Design review of a minibinder against bacterial ribosomal protein uL6

The site on bacterial large ribosomal subunit protein uL6 posed a problem of mixed chemistry. Small, largely nonpolar side chains lay beside lysines, arginines and scattered acids, so a binder had to cover the former while accommodating charges of both signs. All structures and binding outcomes here were computed, and none was measured.

Target sequence: MSRIGKMPIEISDKVEVNLSGNEIKVKGPLGELSYTFSDKVEVKKEDNSVIVTPLNEQANALWGTTRAIINNMIIGVSKGYKKTLEINGVGYKFEVSGNKLILSIGYSHKVEMQVPAGLKAELDEKLKNVLHISGIDKQLVGEFASKVRAKKKPEPYKGKGIKYSDEHIRRKAGKTGGK

Starting binder, 77 residues in three helices: SANEEYARMVERIFEEQERVYRRALRENPDITEEELEDVLDDYYFEIDEAEHTETYWRVFFVIKEILMDEFEEMQRQ

Modelled complex:
Amino acid sequence: MSRIGKMPIEISDKVEVNLSGNEIKVKGPLGELSYTFSDKVEVKKEDNSVIVTPLNEQANALWGTTRAIINNMIIGVSKGYKKTLEINGVGYKFEVSGNKLILSIGYSHKVEMQVPAGLKAELDEKLKNVLHISGIDKQLVGEFASKVRAKKKPEPYKGKGIKYSDEHIRRKAGKTGGK
Amino acid sequence: SANEEYARMVERIFEEQERVYRRALRENPDITEEELEDVLDDYYFEIDEAEHTETYWRVFFVIKEILMDEFEEMQRQ
């Protein structure tokens, strides 16, 4: 069945949700986020849930997007989000220095990327070819991870490049590492 | 109005990415989650980042994640 049938968003423990006009604020152990939503959707807090309802029968995408943003905010401030990348290839590596991510990916020069405010980029403690990107804003985590991967997409047969990685690929036969 | 433009932008982004998503599933029925994310990322990189606002890209990546979640749900069934 479609996602249209999933109306209530669970408010997890330790997350405080406040609605004011067309603004929703969520506060949790990891921080706080706010979002101003369209007046074409209705957002209500009932008990331990947030309910997003379209005010127009033809606002299906807007309704789904608004629900997804709010759900992501609640999870983000409570659990956070993480994307994990793996780099493969002789001489290929990730390096992190302050707020910079430095890529050695086969060019005569290293590629530098600025880690956006609100994100943390960290090498795995054991696997030096594994990078963790984390933060409370799911969109920002996903966007940055996508940009890093794009710097050297994996080759079909040799596996050189940067790819998305879940720590246990066998488990991933059903899930991403960012949950 | 600004609200109407935002709503139309959301609908357009959803429609465009859903078309890419449906095409990927049709062309590769055994597609993995990693392969599908690669396809959606490739589509992202076809678009000039400078031609659109931060609001556009926020919506774009939310919709990408909605489609990835739909794929995961479909595989569980």

Every replacement was made in the binder, on the best design so far, called the working design.

The first candidate carried p.Glu72Val, in helix 3, and predicted binding held steady. Neither side chain kept a contact with the target, which probably explained why removing the charge mattered little. The starting sequence remained the working design.

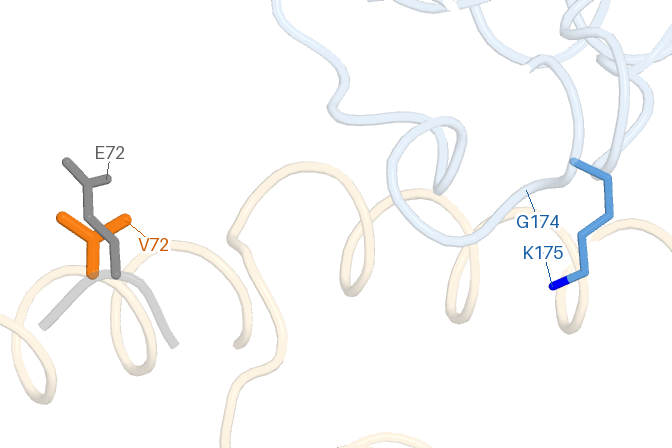
Binder p.Glu72Val is shown with target Gly174 and Lys175, with the old side chain gray, the new one orange and target residues blue. These views use one predicted model apiece and draw its polar contacts as dashes; the text counts only contacts that most of the models share.

Relative to the working design, p.Glu11Gln in helix 1 seemed to leave modelled complex formation unaffected. Glutamate had only grazed target Gln58, Ala59 and Ala61, and glutamine stayed similarly peripheral. It was not kept.

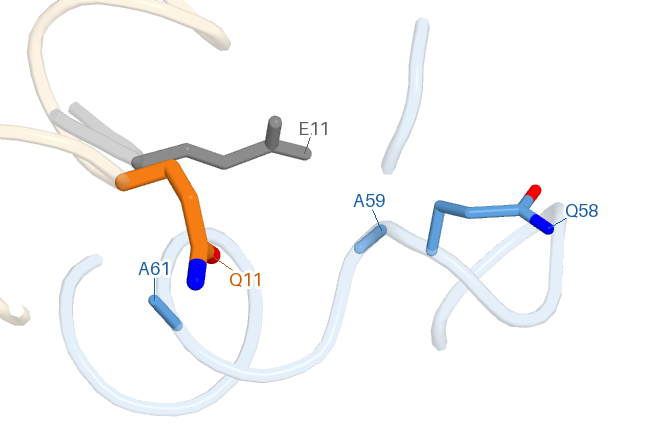
Binder p.Glu11Gln is shown with target Gln58, Ala59 and Ala61.

The p.Glu4Gln + p.Glu49Lys form was predicted to perform on a par with the working design. Position 4, in helix 1, brushed target Lys40 either way. The binder's loop residue Glu49 had formed a salt bridge with target Lys147 while lying near the like-charged Glu143. Lysine gave up both the attraction and the repulsion, which may have cancelled. Neither replacement was kept.

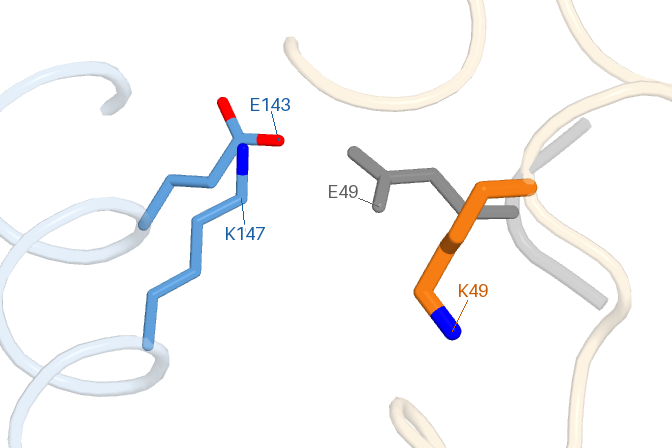
Binder p.Glu49Lys is shown with target Glu143 and Lys147.

Given p.Glu73Asp, the binder was expected to bind no differently. Both acids at this helix 3 position lacked a lasting target contact, so shortening the side chain had little to disturb. The working design stood.

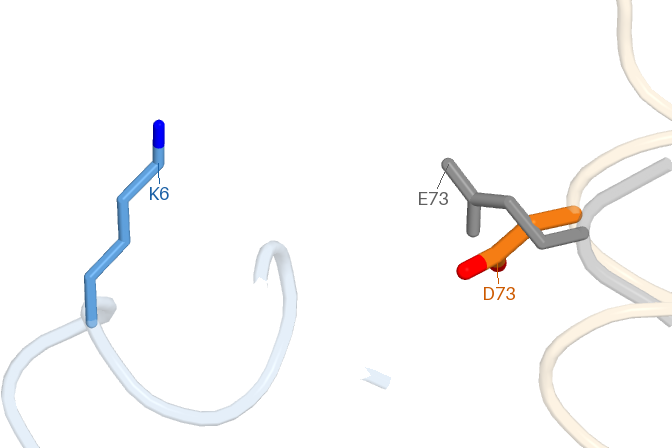
Binder p.Glu73Asp is shown with target Lys6.

With p.Asn3Asp, at the start of helix 1, predicted binding rose sharply. Asparagine had simply rested against target Asp39. Aspartate hydrogen-bonded to target Ser38 and the backbone of Asp39, and formed a salt bridge with Lys40. These gains apparently outweighed the nearby negative charge of Asp39. This became the working design.

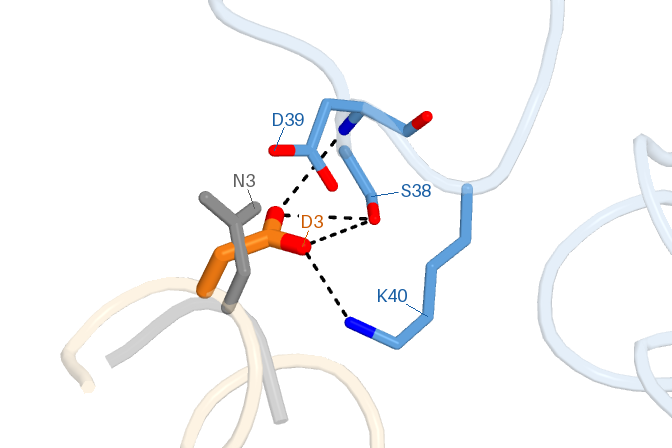
Binder p.Asn3Asp is shown with target Ser38, Asp39 and Lys40.

The helix 2 pair p.Glu37Pro + p.Phe45Tyr strongly disfavored complex formation in the model. Proline lost glutamate's salt bridge with target Lys83 and its contact with Tyr164. Phenylalanine had lain across target Ser146, Lys147 and Ala150, whereas tyrosine only skimmed Lys153, and the binder shifted position. A distorted helix or an ill-fitting hydroxyl could have been responsible, and both replacements were dropped.

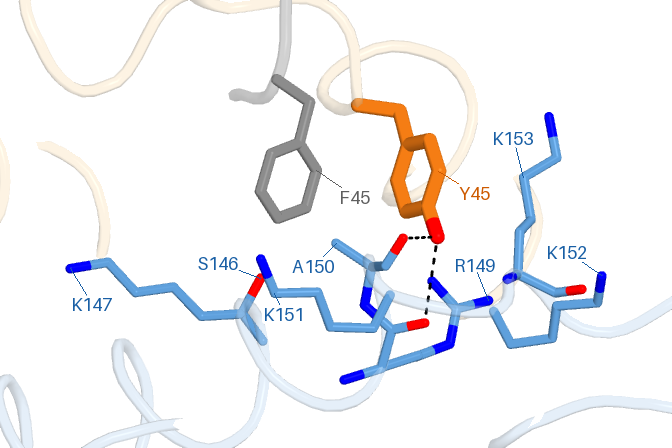
Binder p.Phe45Tyr is shown with target Ser146, Lys147, Ala150 and Lys153.

The p.Phe45Pro form performed worse than the working design in prediction. Proline made none of the ring's contacts with target Ser146, Lys147 and Ala150, and binder Glu49 lost its bridge to target Lys147. Leaving that patch uncovered was a plausible cost here, as with tyrosine, and proline also suits helices poorly. Phenylalanine stayed.

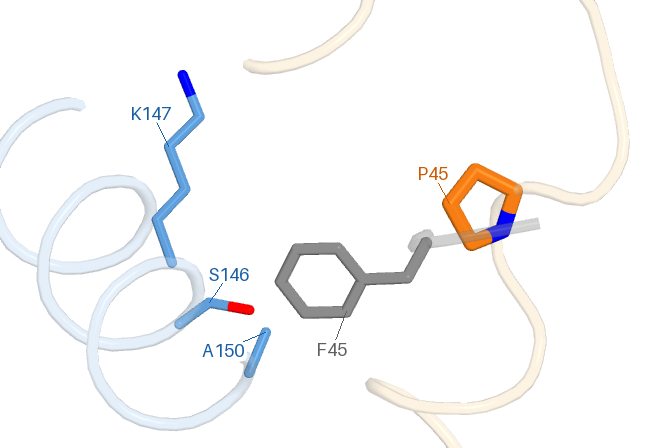
Binder p.Phe45Pro is shown with target Ser146, Lys147 and Ala150.

With p.Asp42Phe + p.Glu65Asp, the binder was expected to bind far worse. Binder Asp42, in helix 2, had paired with target Lys153, while Glu65, in helix 3, had reached target Lys138 and Asn72. One replacement removed a charge and the other shortened its reach, but no reliable binding arrangement emerged to show which mattered. Both were discarded.

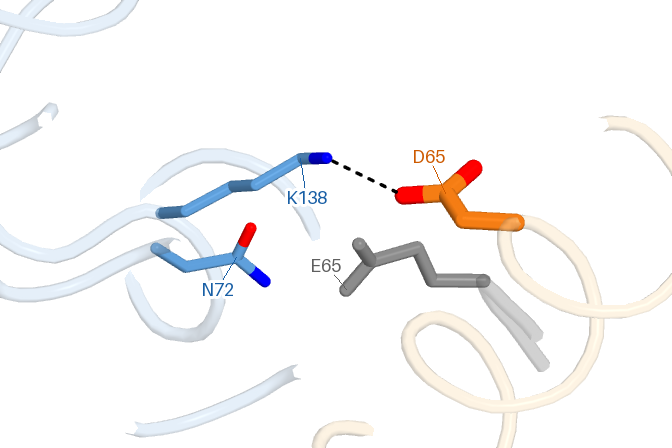
Binder p.Glu65Asp is shown with target Asn72 and Lys138.

Predicted binding dropped with p.Ile66Phe, in helix 3. The ring retained isoleucine's contact with target Ala68 and added Gly64, but neighboring binder Glu65 lost its hydrogen bond to target Asn72. The extra bulk may have disturbed the local fit, and isoleucine was retained.

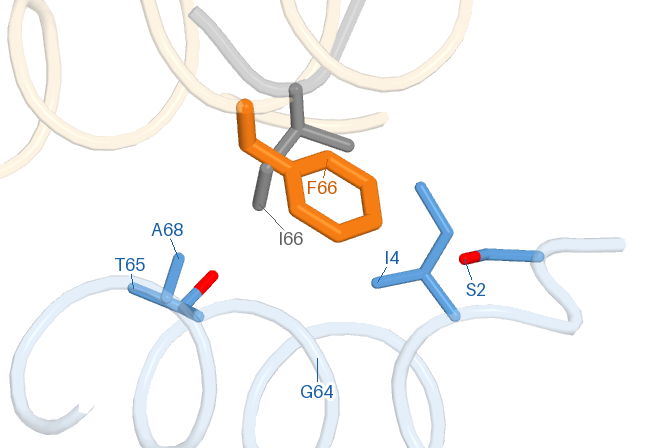
Binder p.Ile66Phe is shown with target Gly64 and Ala68.

The pair p.Glu37Trp + p.Val62Asn seemed to leave modelled complex formation unchanged. In helix 2, tryptophan lay against target Lys83 and Tyr164 without the former salt bridge. In helix 3, asparagine kept valine's contact with target Ile69 but exchanged Thr65 for Gln139. Binder Glu11 gained hydrogen bonds to the target backbone while binder Glu65 lost its polar links, so gains may have offset losses. The pair was not adopted.

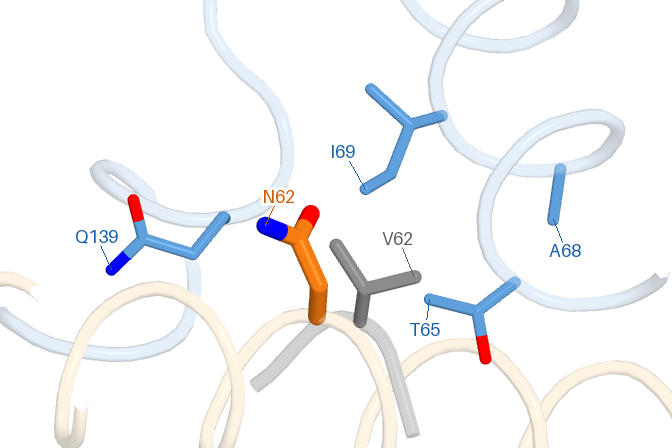
Binder p.Val62Asn is shown with target Thr65, Ile69 and Gln139.

The p.Ala7Val + p.Phe14Trp form, altered twice in helix 1, was predicted to outperform the working design. Valine met target Leu62, where alanine had touched Lys40. Tryptophan preserved phenylalanine's contact with target Ala61 and added hydrogen bonds to that residue's backbone and to Thr65, using a ring NH that phenylalanine lacks. Either better nonpolar contact or the new donor could have helped. Both were carried forward.

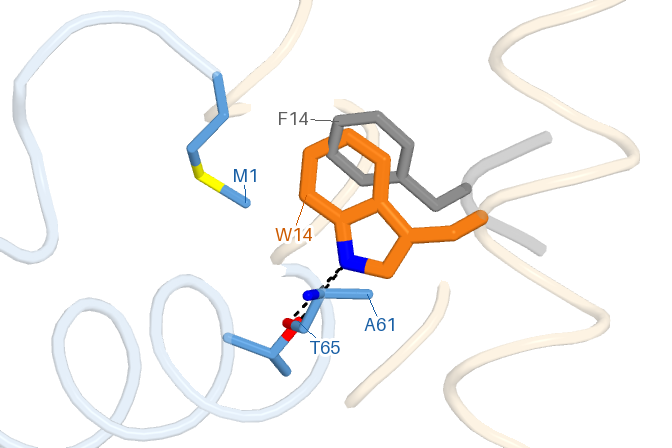
Binder p.Phe14Trp is shown with target Ala61 and Thr65.

Given p.Glu70Asn, in helix 3, the binder was expected to bind much more weakly. Glutamate had only brushed target Met1 and Ser2, and asparagine held no contact. So small a change in contacts did not explain so large a fall. Glutamate stayed.

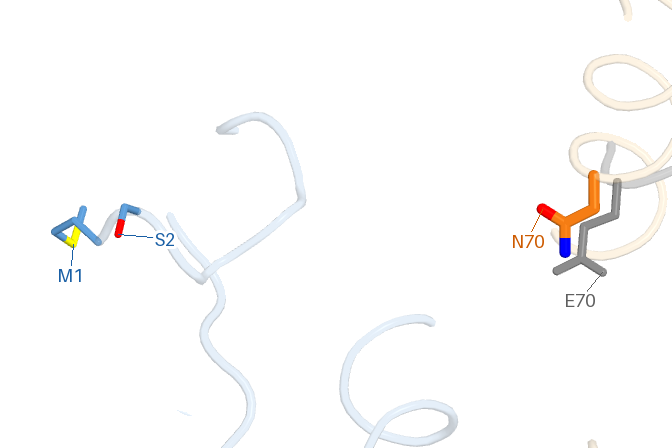
Binder p.Glu70Asn is shown with target Met1 and Ser2.

With p.Asp30Gln + p.Ile31Tyr, in the loop after helix 1, predicted binding fell. Neither position engaged the target consistently before or after, yet binder Trp14 lost its hydrogen bonds to target Ala61 and Thr65. The effect may have been indirect, through the placement of helix 1. The pair was dropped.

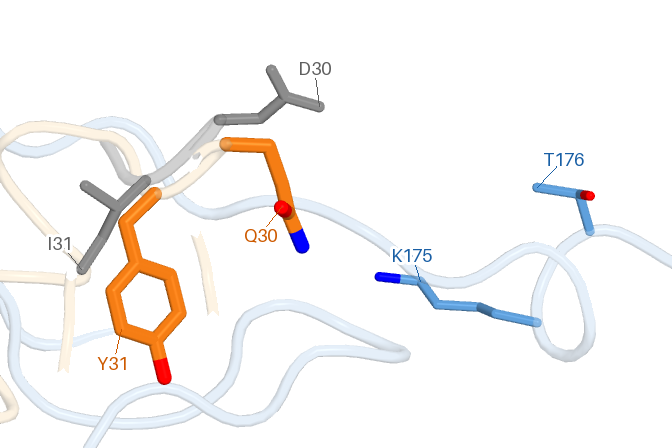
Binder p.Asp30Gln + p.Ile31Tyr is shown with target Lys175 and Thr176.

Relative to the working design, p.Arg58Ile + p.Gln75Ser in helix 3 strongly disfavored the modelled complex. Isoleucine still touched target Gln139 but could not reproduce arginine's salt bridge with Asp137. Serine lost only a glancing contact with target Lys175. The missing charge looked the likelier cause, though it was not isolated. Neither replacement was kept.

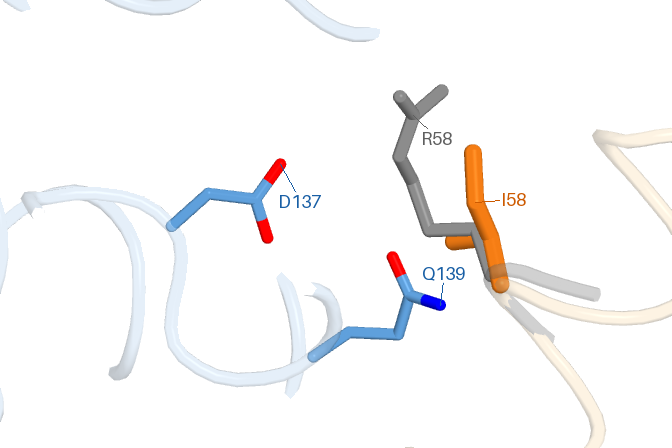
Binder p.Arg58Ile is shown with target Asp137 and Gln139.

The p.Tyr44Trp + p.Arg58Met form performed far worse in prediction. In helix 2, tryptophan traded tyrosine's hydrogen bond to target Glu143 for contact with Glu143, Ser146 and Lys147. Methionine touched target Ile69 and Gln139 but, like isoleucine, lacked the bridge to Asp137. Binder Trp14 also lost its hydrogen bonds. Added surface contact apparently did not repay the polar losses, and the working design stood.

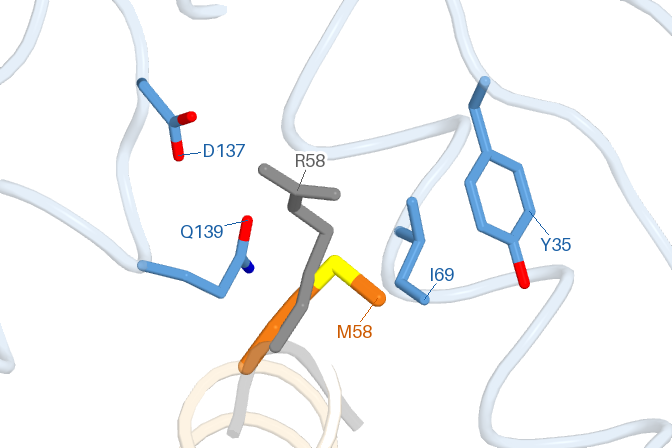
Binder p.Arg58Met is shown with target Ile69, Asp137 and Gln139.

With p.Val7Pro + p.Glu11Arg in helix 1, the binder was expected to bind far less well. Proline loosened valine's contact with target Leu62, and arginine, like glutamate, remained marginal near target Gln58. Binder Asp3 lost its links to target Ser38 and Lys40, perhaps because proline distorted the start of the helix. Both were discarded.

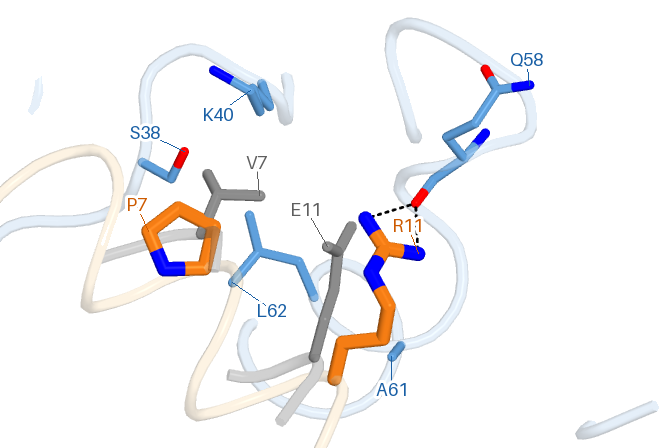
Binder p.Val7Pro + p.Glu11Arg is shown with target Ser38, Lys40, Gln58 and Leu62.

Predicted binding declined with p.Glu35Gln, in helix 2. Neither residue held a target contact, but the binder shifted and its Glu34 left target Glu167. Weaker long-range attraction to a basic surface was possible, although direct contacts gave no explanation. Glutamate was retained.

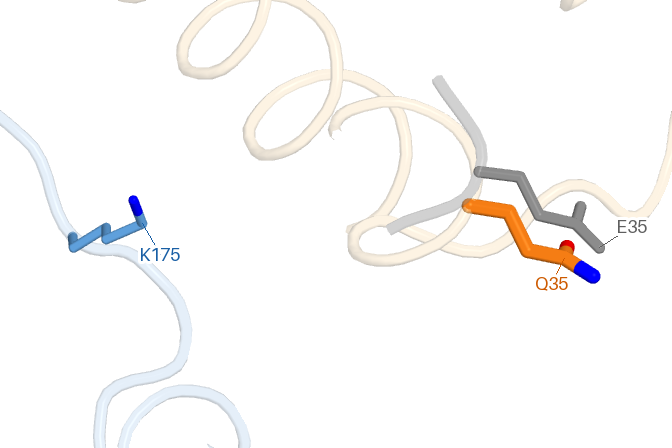
Binder p.Glu35Gln is shown with target Lys175.

Relative to the working design, p.Trp57Arg in helix 3 favored complex formation in the model. Tryptophan had scarcely reached target Gln139. Arginine lay along Gln139 and Leu140 and formed a salt bridge with Glu143, so its long stem and charged tip both appeared useful. Binder Arg58 moved toward target Tyr35, and binder Val7 lost contact with target Leu62. The replacement was kept.

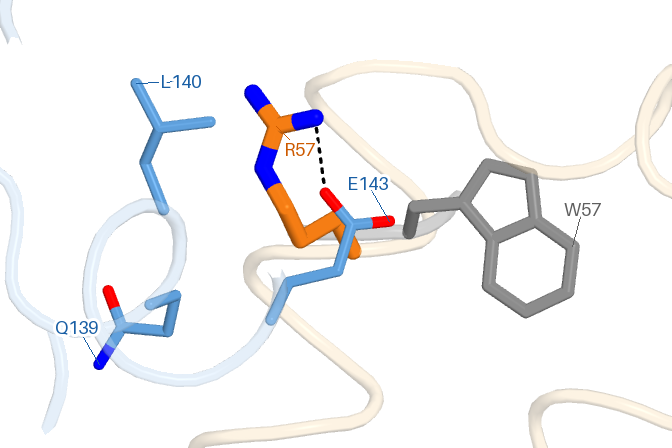
Binder p.Trp57Arg is shown with target Gln139, Leu140 and Glu143.

The best design overall therefore carried p.Asn3Asp + p.Ala7Val + p.Phe14Trp + p.Trp57Arg. It had a confidently modelled interface and was predicted to bind far better than the start.

Final sequence: SADEEYVRMVERIWEEQERVYRRALRENPDITEEELEDVLDDYYFEIDEAEHTETYRRVFFVIKEILMDEFEEMQRQ

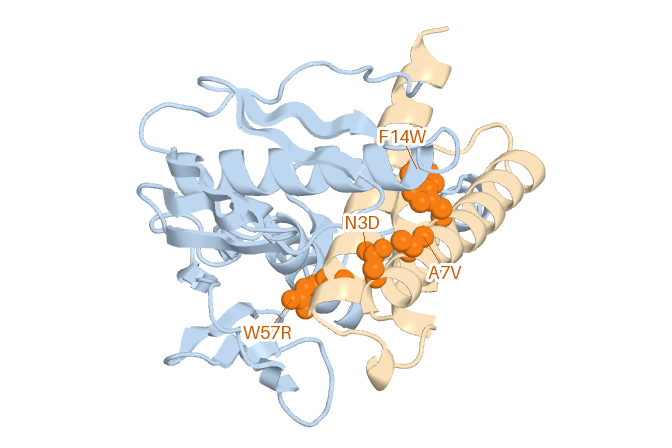
The whole final complex is shown with the target pale blue, the binder pale orange and side chains that differ from the start as orange spheres.

The predictions favored charges matched to individual target neighbors. The clearest cases were binder Asp3 beside target Ser38 and Lys40, and binder Arg57 beside target Glu143. In the final model, binder Glu35, Asp38 and Asp42 faced target Arg170, Arg149 and Lys153, and binder Glu65 reached target Lys138 and Asn72. Binder Arg58 and Tyr44 supplied hydrogen bonds and appeared worth preserving, though both were only replaced in pairs.

Among the less polar contacts, the models favored binder Phe45 over target Ser146, Lys147 and Ala150, and isoleucine rather than phenylalanine at binder position 66, against target Ala68. Binder Trp14, introduced together with Val7, offered a ring to target Ala61 and a hydrogen bond to Thr65. Binder Val10 and Val62 covered the nearby target Leu62, Thr65 and Ile69.

The predictions argued against prolines in the contacting helices, against trading polar partners for hydrophobic bulk, and against assuming that a residue with little direct contact was free to change. The tested replacements at binder positions 72 and 73 were tolerated, but removing the acid at 35 or 70 lowered predicted binding.